Nanobody design against a cullin neddylation domain

The target is a cullin neddylation domain-containing protein from Bilateria, possibly just one domain of it.

Target sequence: MHLITHLAQFQEEGEQVEKKVEEDRRYFTQAAIVRIMKSRKTCKHTMLVNDVIDMAKGRFKPPVSLIKRCIEVLIEKGYLERNPDDADEYNYLA

Starting nanobody, numbered sequentially along the chain: QVQLQESGGGLVQAGSSLRLACAATGSGIVVFDMGWYRQAPGKQRGMVAIIKANGGTKYADSVKGRFTISRDNAKNTVYLQMNSLKPEDTATYYCHALIFVFPGGRLYEGDYWGQGTQVTVSS

The predicted pose of the binder on its target:
Amino acid sequence: MHLITHLAQFQEEGEQVEKKVEEDRRYFTQAAIVRIMKSRKTCKHTMLVNDVIDMAKGRFKPPVSLIKRCIEVLIEKGYLERNPDDADEYNYLA
Amino acid sequence: QVQLQESGGGLVQAGSSLRLACAATGSGIVVFDMGWYRQAPGKQRGMVAIIKANGGTKYADSVKGRFTISRDNAKNTVYLQMNSLKPEDTATYYCHALIFVFPGGRLYEGDYWGQGTQVTVSS
Repeated sequence: MHLITHLAQFQEEGEQVEKKVEEDRRYFTQAAIVRIMKSRKTCKHTMLVNDVIDMAKGRFKPPVSLIKRCIEVLIEKGYLERNPDDADEYNYLA
Repeated sequence: QVQLQESGGGLVQAGSSLRLACAATGSGIVVFDMGWYRQAPGKQRGMVAIIKANGGTKYADSVKGRFTISRDNAKNTVYLQMNSLKPEDTATYYCHALIFVFPGGRLYEGDYWGQGTQVTVSS
């Protein structure tokens, strides 16, 4: 009885830690993109992805899908835009 | 509000070791490069060691081989292991961090400094 209750609490705590880790990784990835774009002003998609992965070394390996989703969020928030003349390129707005 | 808190300073004899720690705290922060700087009376503040977000390190020539910088990203904490201390290492040691702040506003990057911790090395 008591052991089963502790195991269920342990599983719930593990799920909260995983959600916190995922949230932290999203924040880190967004901040990294802004830092790179603020410095470069204009950046090809592949270069931006590589720079984010390099910046995350020693922390985690960001999946490309996470980086793409974070780029989309930052475009929606107005930090960067797709270059209207080159779909593979982003411009820093903020 | 973002704070950097140093610890681990003290008075030691030459040849001894000390380990400094600095934790960055605050709501909605992402900590990138961190480092240690030092200032002795009558001198300018100078770089001691930097550790980049990706783990790359840089050291002042005067401390290479004796000091080691490291970080714990889960705790937003930087450490400086100081071995073979010399009287010339006597200084106030300051923590520095590049920090982005998220909640409640636009992304903002800033340079943050701790209050400093005294290291005194006697002969």

All structures and outcomes here come from computer predictions, not measurements, and real binding may differ.

1. What does L98E do in CDR3, where the binder's Leu98 only grazes the target's Arg35? The swap is predicted to boost binding and is carried forward. Glu98 lies against Arg35 and forms a salt bridge with it, so a negative side chain probably suits this positive neighbor better than a hydrocarbon does. Elsewhere, the binder's Glu109 gains a salt bridge to the target's Lys38, while its Asn54 loses contact with Met55.

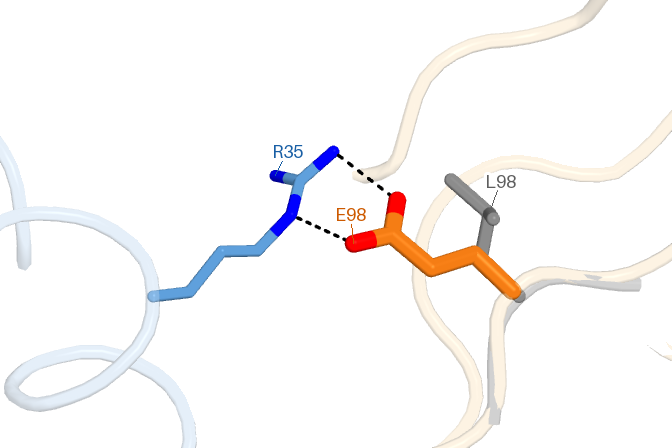
L98E is shown beside the target's Arg35, with the old side chain in gray, the new one in orange and target residues in blue. These views use one predicted model apiece and draw its polar contacts as dashes; the discussion ignores those that don't recur across predictions.

2. How does A53I fare in CDR2, where the binder's Ala53 lightly brushes the target's Arg35, Met55, Lys57 and Arg59? This variant is predicted to bind more weakly than the best design so far. Ile53 reaches the target's Phe28 and Arg59, but the binder's Val31 loses its backbone hydrogen bond to Arg59. The new contacts may come at the cost of disturbing that bond.

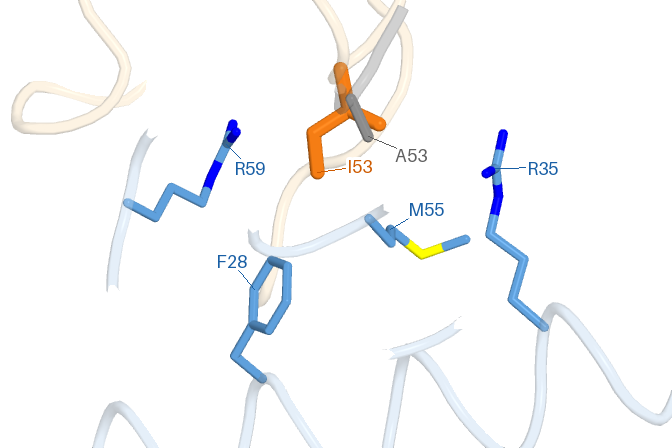
A53I is shown with the target's Phe28, Arg35, Met55 and Arg59.

3. In CDR3, the binder's Leu107 touches the target's Ala31, Val34 and Tyr79 and makes a backbone hydrogen bond to Tyr79; what happens with L107I? Binding is predicted to be tighter, and L98E+L107I becomes the best design so far. Ile107 keeps both interactions with Tyr79 but gives up the other two, while the binder's framework Asn73 gains a hydrogen bond to the backbone of the target's Gly58. The contacts do not clearly explain the gain, though isoleucine's branch near the backbone may steady the loop.

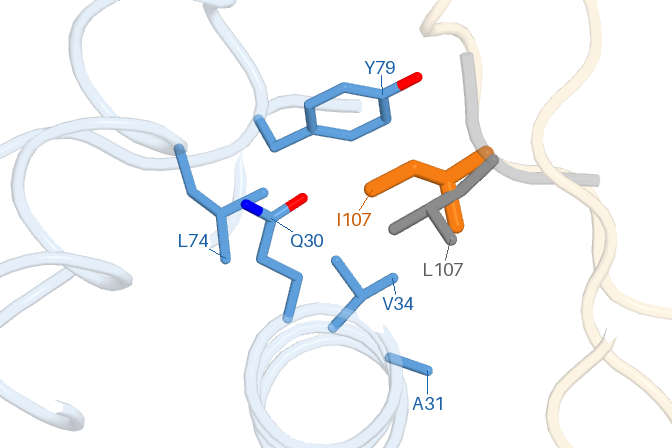
L107I is shown with the target's Gln30, Ala31, Val34, Leu74 and Tyr79.

4. What follows from I107P, given that the binder's Ile107 rests against the target's Tyr79 and bonds to it through the backbone? The swap is predicted to diminish binding greatly. Pro107 still touches Tyr79, but the hydrogen bond is gone, as is one from the backbone of the binder's Gly105 to the target's Lys77. Proline lacks a backbone NH and restricts the chain's shape, which probably upsets this stretch of CDR3 more than a few new contacts elsewhere can repay.

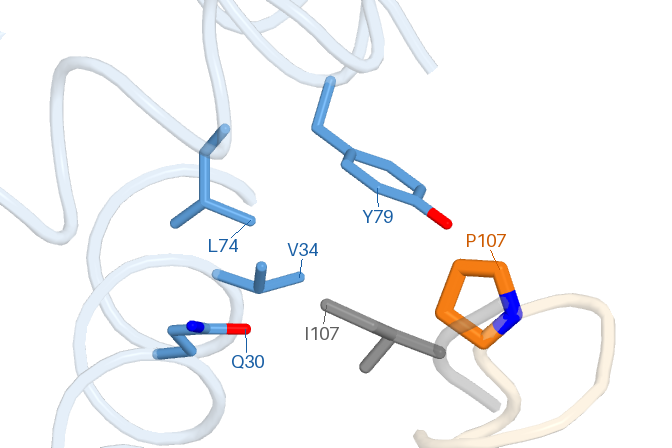
I107P is shown with the target's Gln30, Val34, Leu74 and Tyr79.

5. What is the effect of F100Y, which adds a hydroxyl to the CDR3 ring lying on the target's Ala31, Val34 and Arg35? Predicted binding is about the same, so the binder keeps Phe100. Tyr100 touches the same residues and adds no hydrogen bond. The ring seems to do the work, with the hydroxyl merely tolerated.

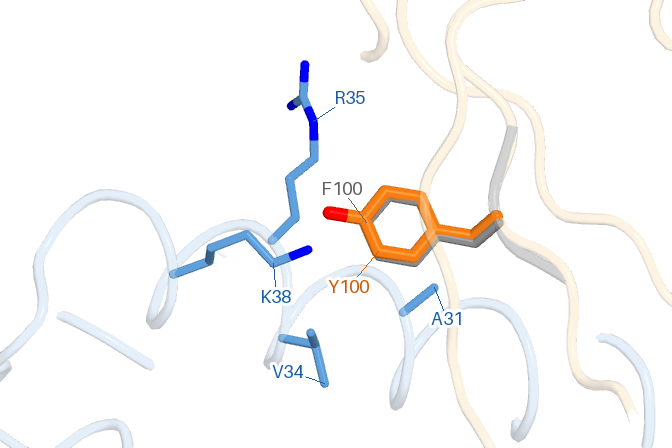
F100Y is shown with the target's Ala31, Val34, Arg35 and Lys38.

6. And what of F102Y, at the CDR3 ring that sits against the target's Tyr27 and Ala31? Here the binder is predicted to bind worse. Tyr102 stays on Tyr27, leaves Ala31, meets Gln30 and forms hydrogen bonds with the target's Gln30 and Lys77. Polar groups must shed water to pair up, so these bonds may be worth less than the nonpolar contact given up.

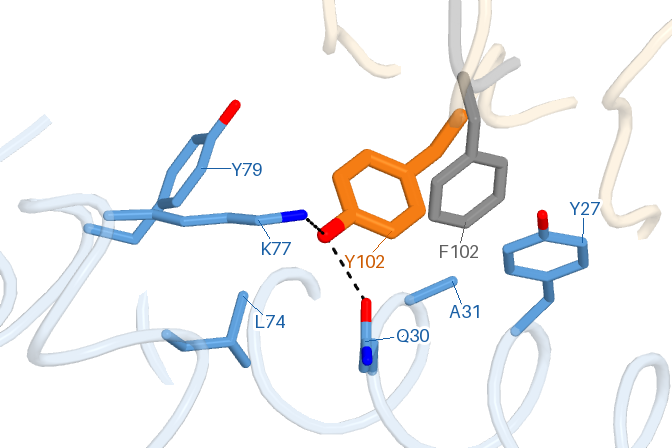
F102Y is shown with the target's Tyr27, Gln30, Ala31 and Lys77.

7. The binder's Phe32, in CDR1, contacts the target's Phe28, Ala31, Ala32, Arg35 and Met55; how does F32G change matters? The design is predicted to bind far more weakly. Gly32 has no lasting contact with the target, and the binder's Phe100 also loses touch with Val34. Removing the ring likely leaves a hollow over a largely nonpolar patch and loosens the neighboring contacts.

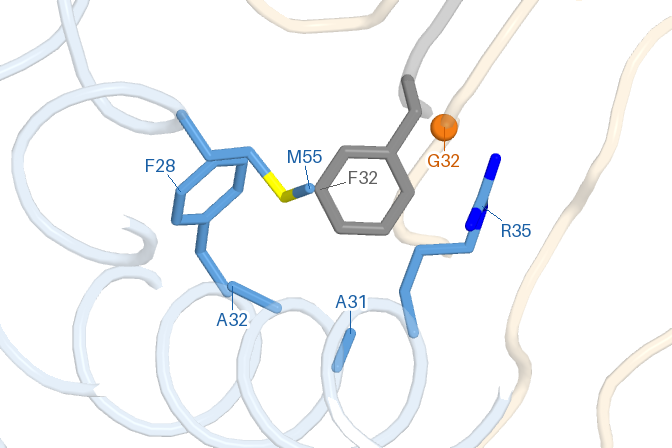
F32G is shown with the target's Phe28, Ala31, Ala32, Arg35 and Met55.

8. What comes of E98D, which shortens the binder's Glu98 where it lies along the target's Arg35 and pairs with its charge? Weaker binding is predicted. Asp98 keeps the salt bridge but no longer nestles against the arginine, and the binder's Asn54 loses its hydrogen bond to the target's Asp54. Glutamate's extra carbon probably provides a close fit that charge alone cannot.

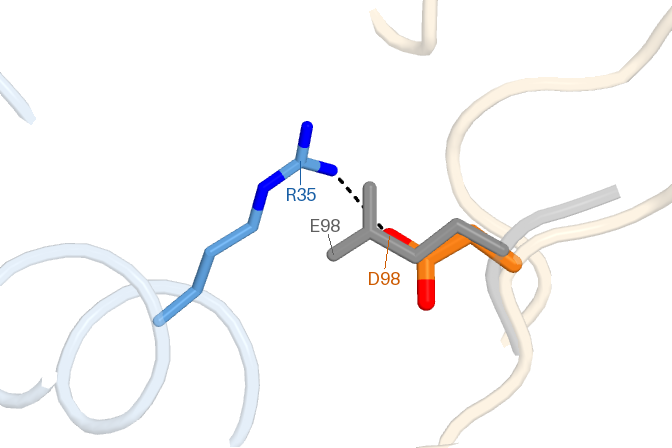
E98D is shown with the target's Arg35.

9. The binder's Gly28, in CDR1, makes no persistent contact with the target, so what does G28N do? It is predicted to diminish binding sharply. The variant has no reliable placement on the target, so its contacts cannot be read. Glycine may permit a backbone bend that the loop needs, or there may be no room for a side chain.

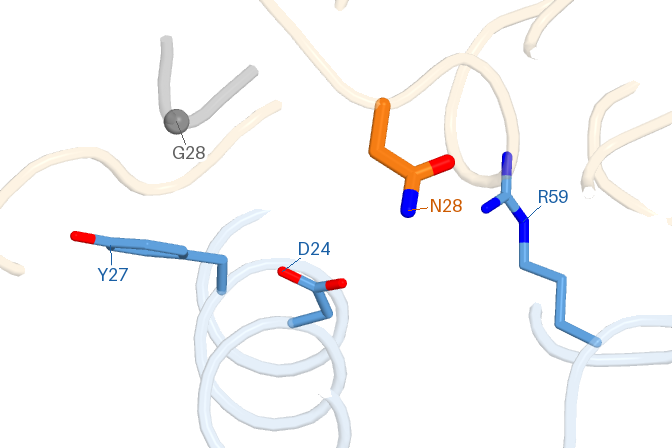
G28N is shown laid onto the earlier design's pose, with the target's Asp24, Tyr27 and Arg59.

10. How does A53V compare, with the binder's Ala53 now just skimming the target's Met55, Lys57 and Arg59? Predicted binding is essentially unchanged, and Ala53 stays. Val53 meets the target's Phe28 and Met55 and makes a backbone hydrogen bond to Arg59, but the binder's Val30 loses Ala31 and its Phe32 loses Met55. Gains and losses appear to cancel. Unlike isoleucine, valine leaves Val31's bond to Arg59 intact.

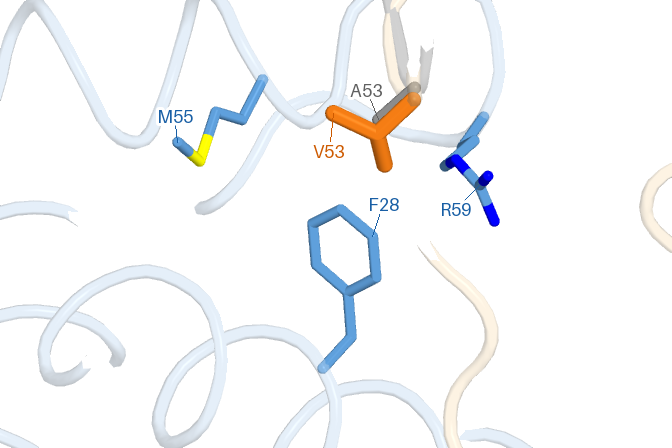
A53V is shown with the target's Phe28, Met55 and Arg59.

11. What happens when F32H puts a different ring in place of the binder's Phe32, which touches the target's Phe28, Ala31, Ala32, Arg35 and Met55? The variant is predicted to bind much worse. His32 keeps all these partners except Arg35, while the binder's Glu98 loses its close fit to Arg35 and its Phe102 leaves Ala31. A smaller, more polar ring is probably a poor match for this greasy surface, even when the contacts look similar.

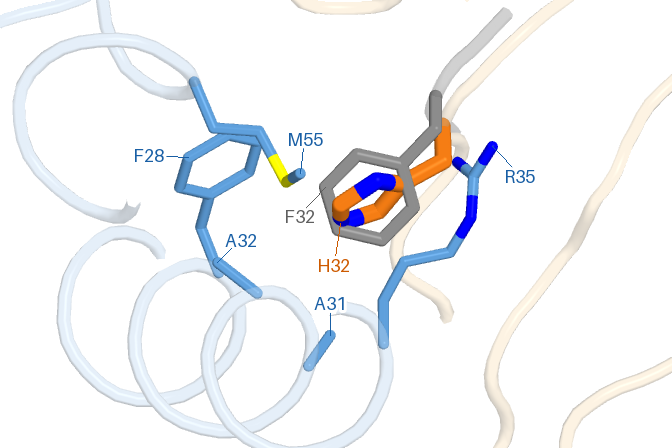
F32H is shown with the target's Phe28, Ala31, Ala32, Arg35 and Met55.

12. In CDR1, the binder's Val31 makes a backbone hydrogen bond to the target's Arg59; how does V31F turn out? Predicted binding is far weaker. No dependable arrangement of the complex emerges, leaving the cause uncertain. A bulky ring may crowd the target or reshape the loop that also carries the binder's Val30 and Phe32.

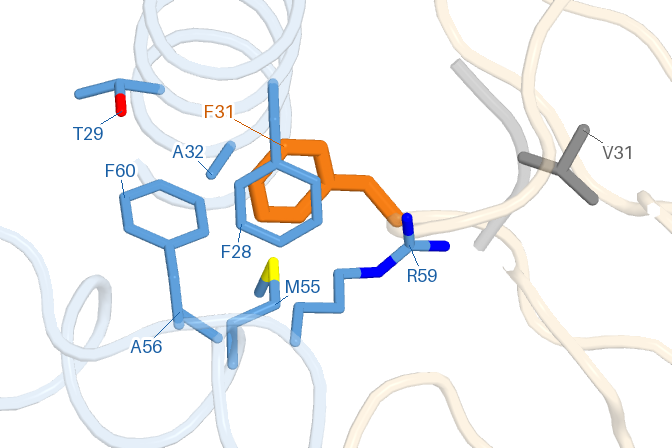
V31F is shown laid onto the earlier design's pose, with the target's Phe28, Ala32, Met55, Arg59 and Phe60.

13. What does N54L do in CDR2, where the binder's Asn54 forms a hydrogen bond with the target's Asp54? It is predicted to leave binding about level, and Asn54 is retained. Leu54 gives up the hydrogen bond and leans on the target's Met55 instead. A polar and a nonpolar contact seem to be of similar value here.

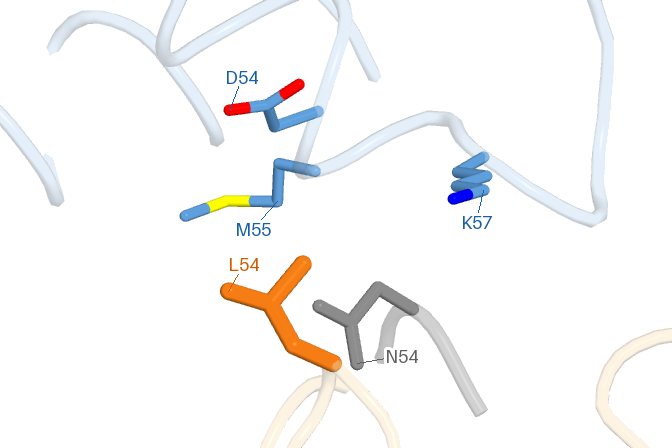
N54L is shown with the target's Asp54, Met55 and Lys57.

14. How does F32Q fare, with a flexible amide replacing the binder's ring among the target's Phe28, Ala31, Ala32, Arg35 and Met55? This design is predicted to bind much more weakly. Its position on the target is too uncertain to yield contacts. Taken with the glycine and histidine variants, the result suggests that the site needs both bulk and nonpolar character.

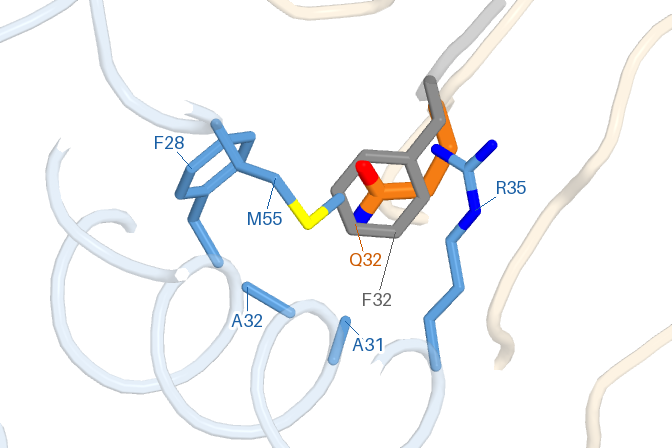
F32Q is shown with the target's Phe28, Ala31, Ala32, Arg35 and Met55.

15. The backbone of the binder's Gly105, in CDR3, forms a hydrogen bond with the target's Lys77; what is the result of G105L? The swap is predicted to diminish binding. Leu105 loses the bond and makes only glancing contact with Lys77. Glycine's flexibility probably lets the loop turn its backbone toward the lysine, and the added side chain offers little in return.

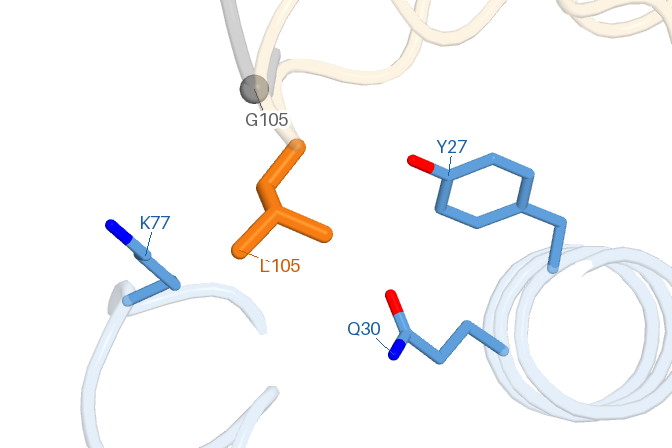
G105L is shown with the target's Tyr27, Gln30 and Lys77.

16. What does F100L bring, where the binder's Phe100 covers the target's Ala31, Val34 and Arg35? The design is predicted to bind far worse. Leu100 keeps Ala31 and Val34 but misses Arg35, and the binder's Gly105 and Ile107 lose their backbone bonds to the target's Lys77 and Tyr79. Since tyrosine is tolerated, a flat aromatic ring may be needed to lie against the arginine and hold CDR3 in place.

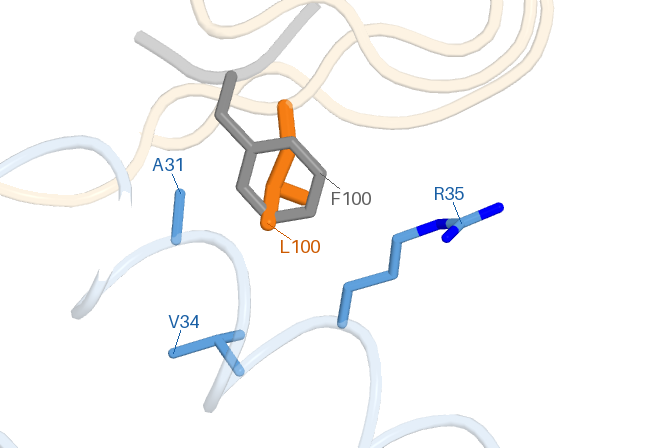
F100L is shown with the target's Ala31, Val34 and Arg35.

17. What does A53Q do, putting a longer polar side chain where the binder's Ala53 brushes the target's Met55, Lys57 and Arg59? No clear change in binding is predicted, so Ala53 remains. Gln53 touches Met55 and forms a hydrogen bond with its backbone, but the binder's Asn54 and Asn73 lose their bonds to the target's Asp54 and Gly58. This looks like an even trade, and it suggests that size alone is not isoleucine's problem here.

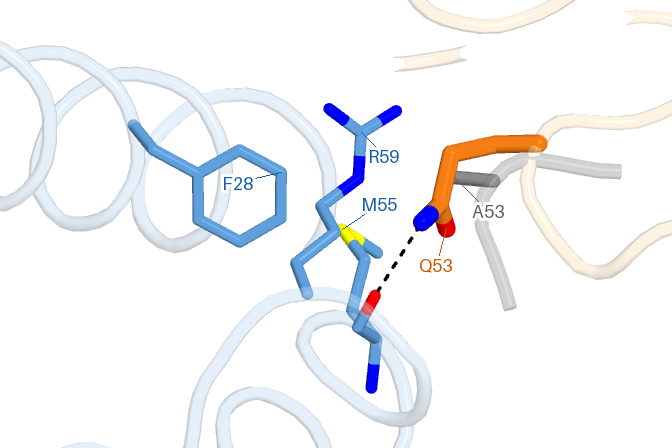
A53Q is shown with the target's Phe28, Met55 and Arg59.

The best design overall is L98E+L107I. It has a confidently modelled interface and is predicted to bind much more tightly than the starting nanobody.

Final sequence: QVQLQESGGGLVQAGSSLRLACAATGSGIVVFDMGWYRQAPGKQRGMVAIIKANGGTKYADSVKGRFTISRDNAKNTVYLQMNSLKPEDTATYYCHAEIFVFPGGRIYEGDYWGQGTQVTVSS

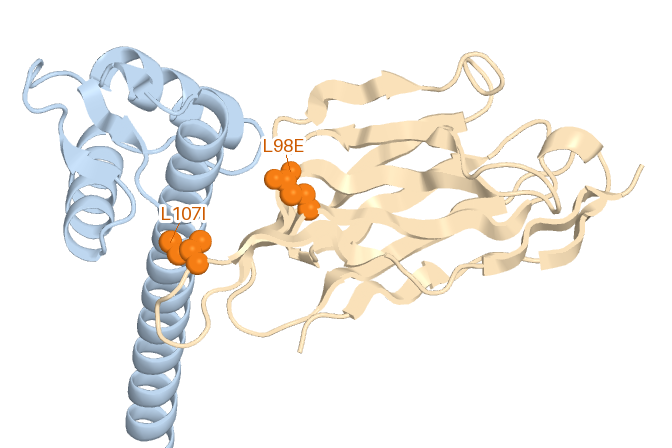
The whole final complex is shown with the target in pale blue, the binder in pale orange and the side chains changed by L98E+L107I as orange spheres.

What does this target want from a binder? The predictions favor aromatic rings against the helix running from its Tyr27 to Arg35. In the binder, that means phenylalanine at position 32, phenylalanine or tyrosine at 100, and phenylalanine rather than tyrosine at 102. They also favor negative charge opposite the target's Arg35 and Lys38. Glutamate at 98 offers both charge and reach, alongside salt bridges from the binder's Asp33 and Glu109, which are not themselves tested.

The favored design also holds backbone hydrogen bonds from its Val31, Gly105 and Ile107 to the target's Arg59, Lys77 and Tyr79, respectively, and isoleucine is preferred to leucine at 107. Binder positions 53 and 54 are more forgiving, though no swap tried there improves predicted binding.

The predictions argue against small or polar residues at binder position 32, leucine at 100, aspartate at 98, phenylalanine at 31, isoleucine at 53 and proline at 107. They also favor keeping the binder's Gly28 and Gly105, which may matter more for loop shape than their size suggests.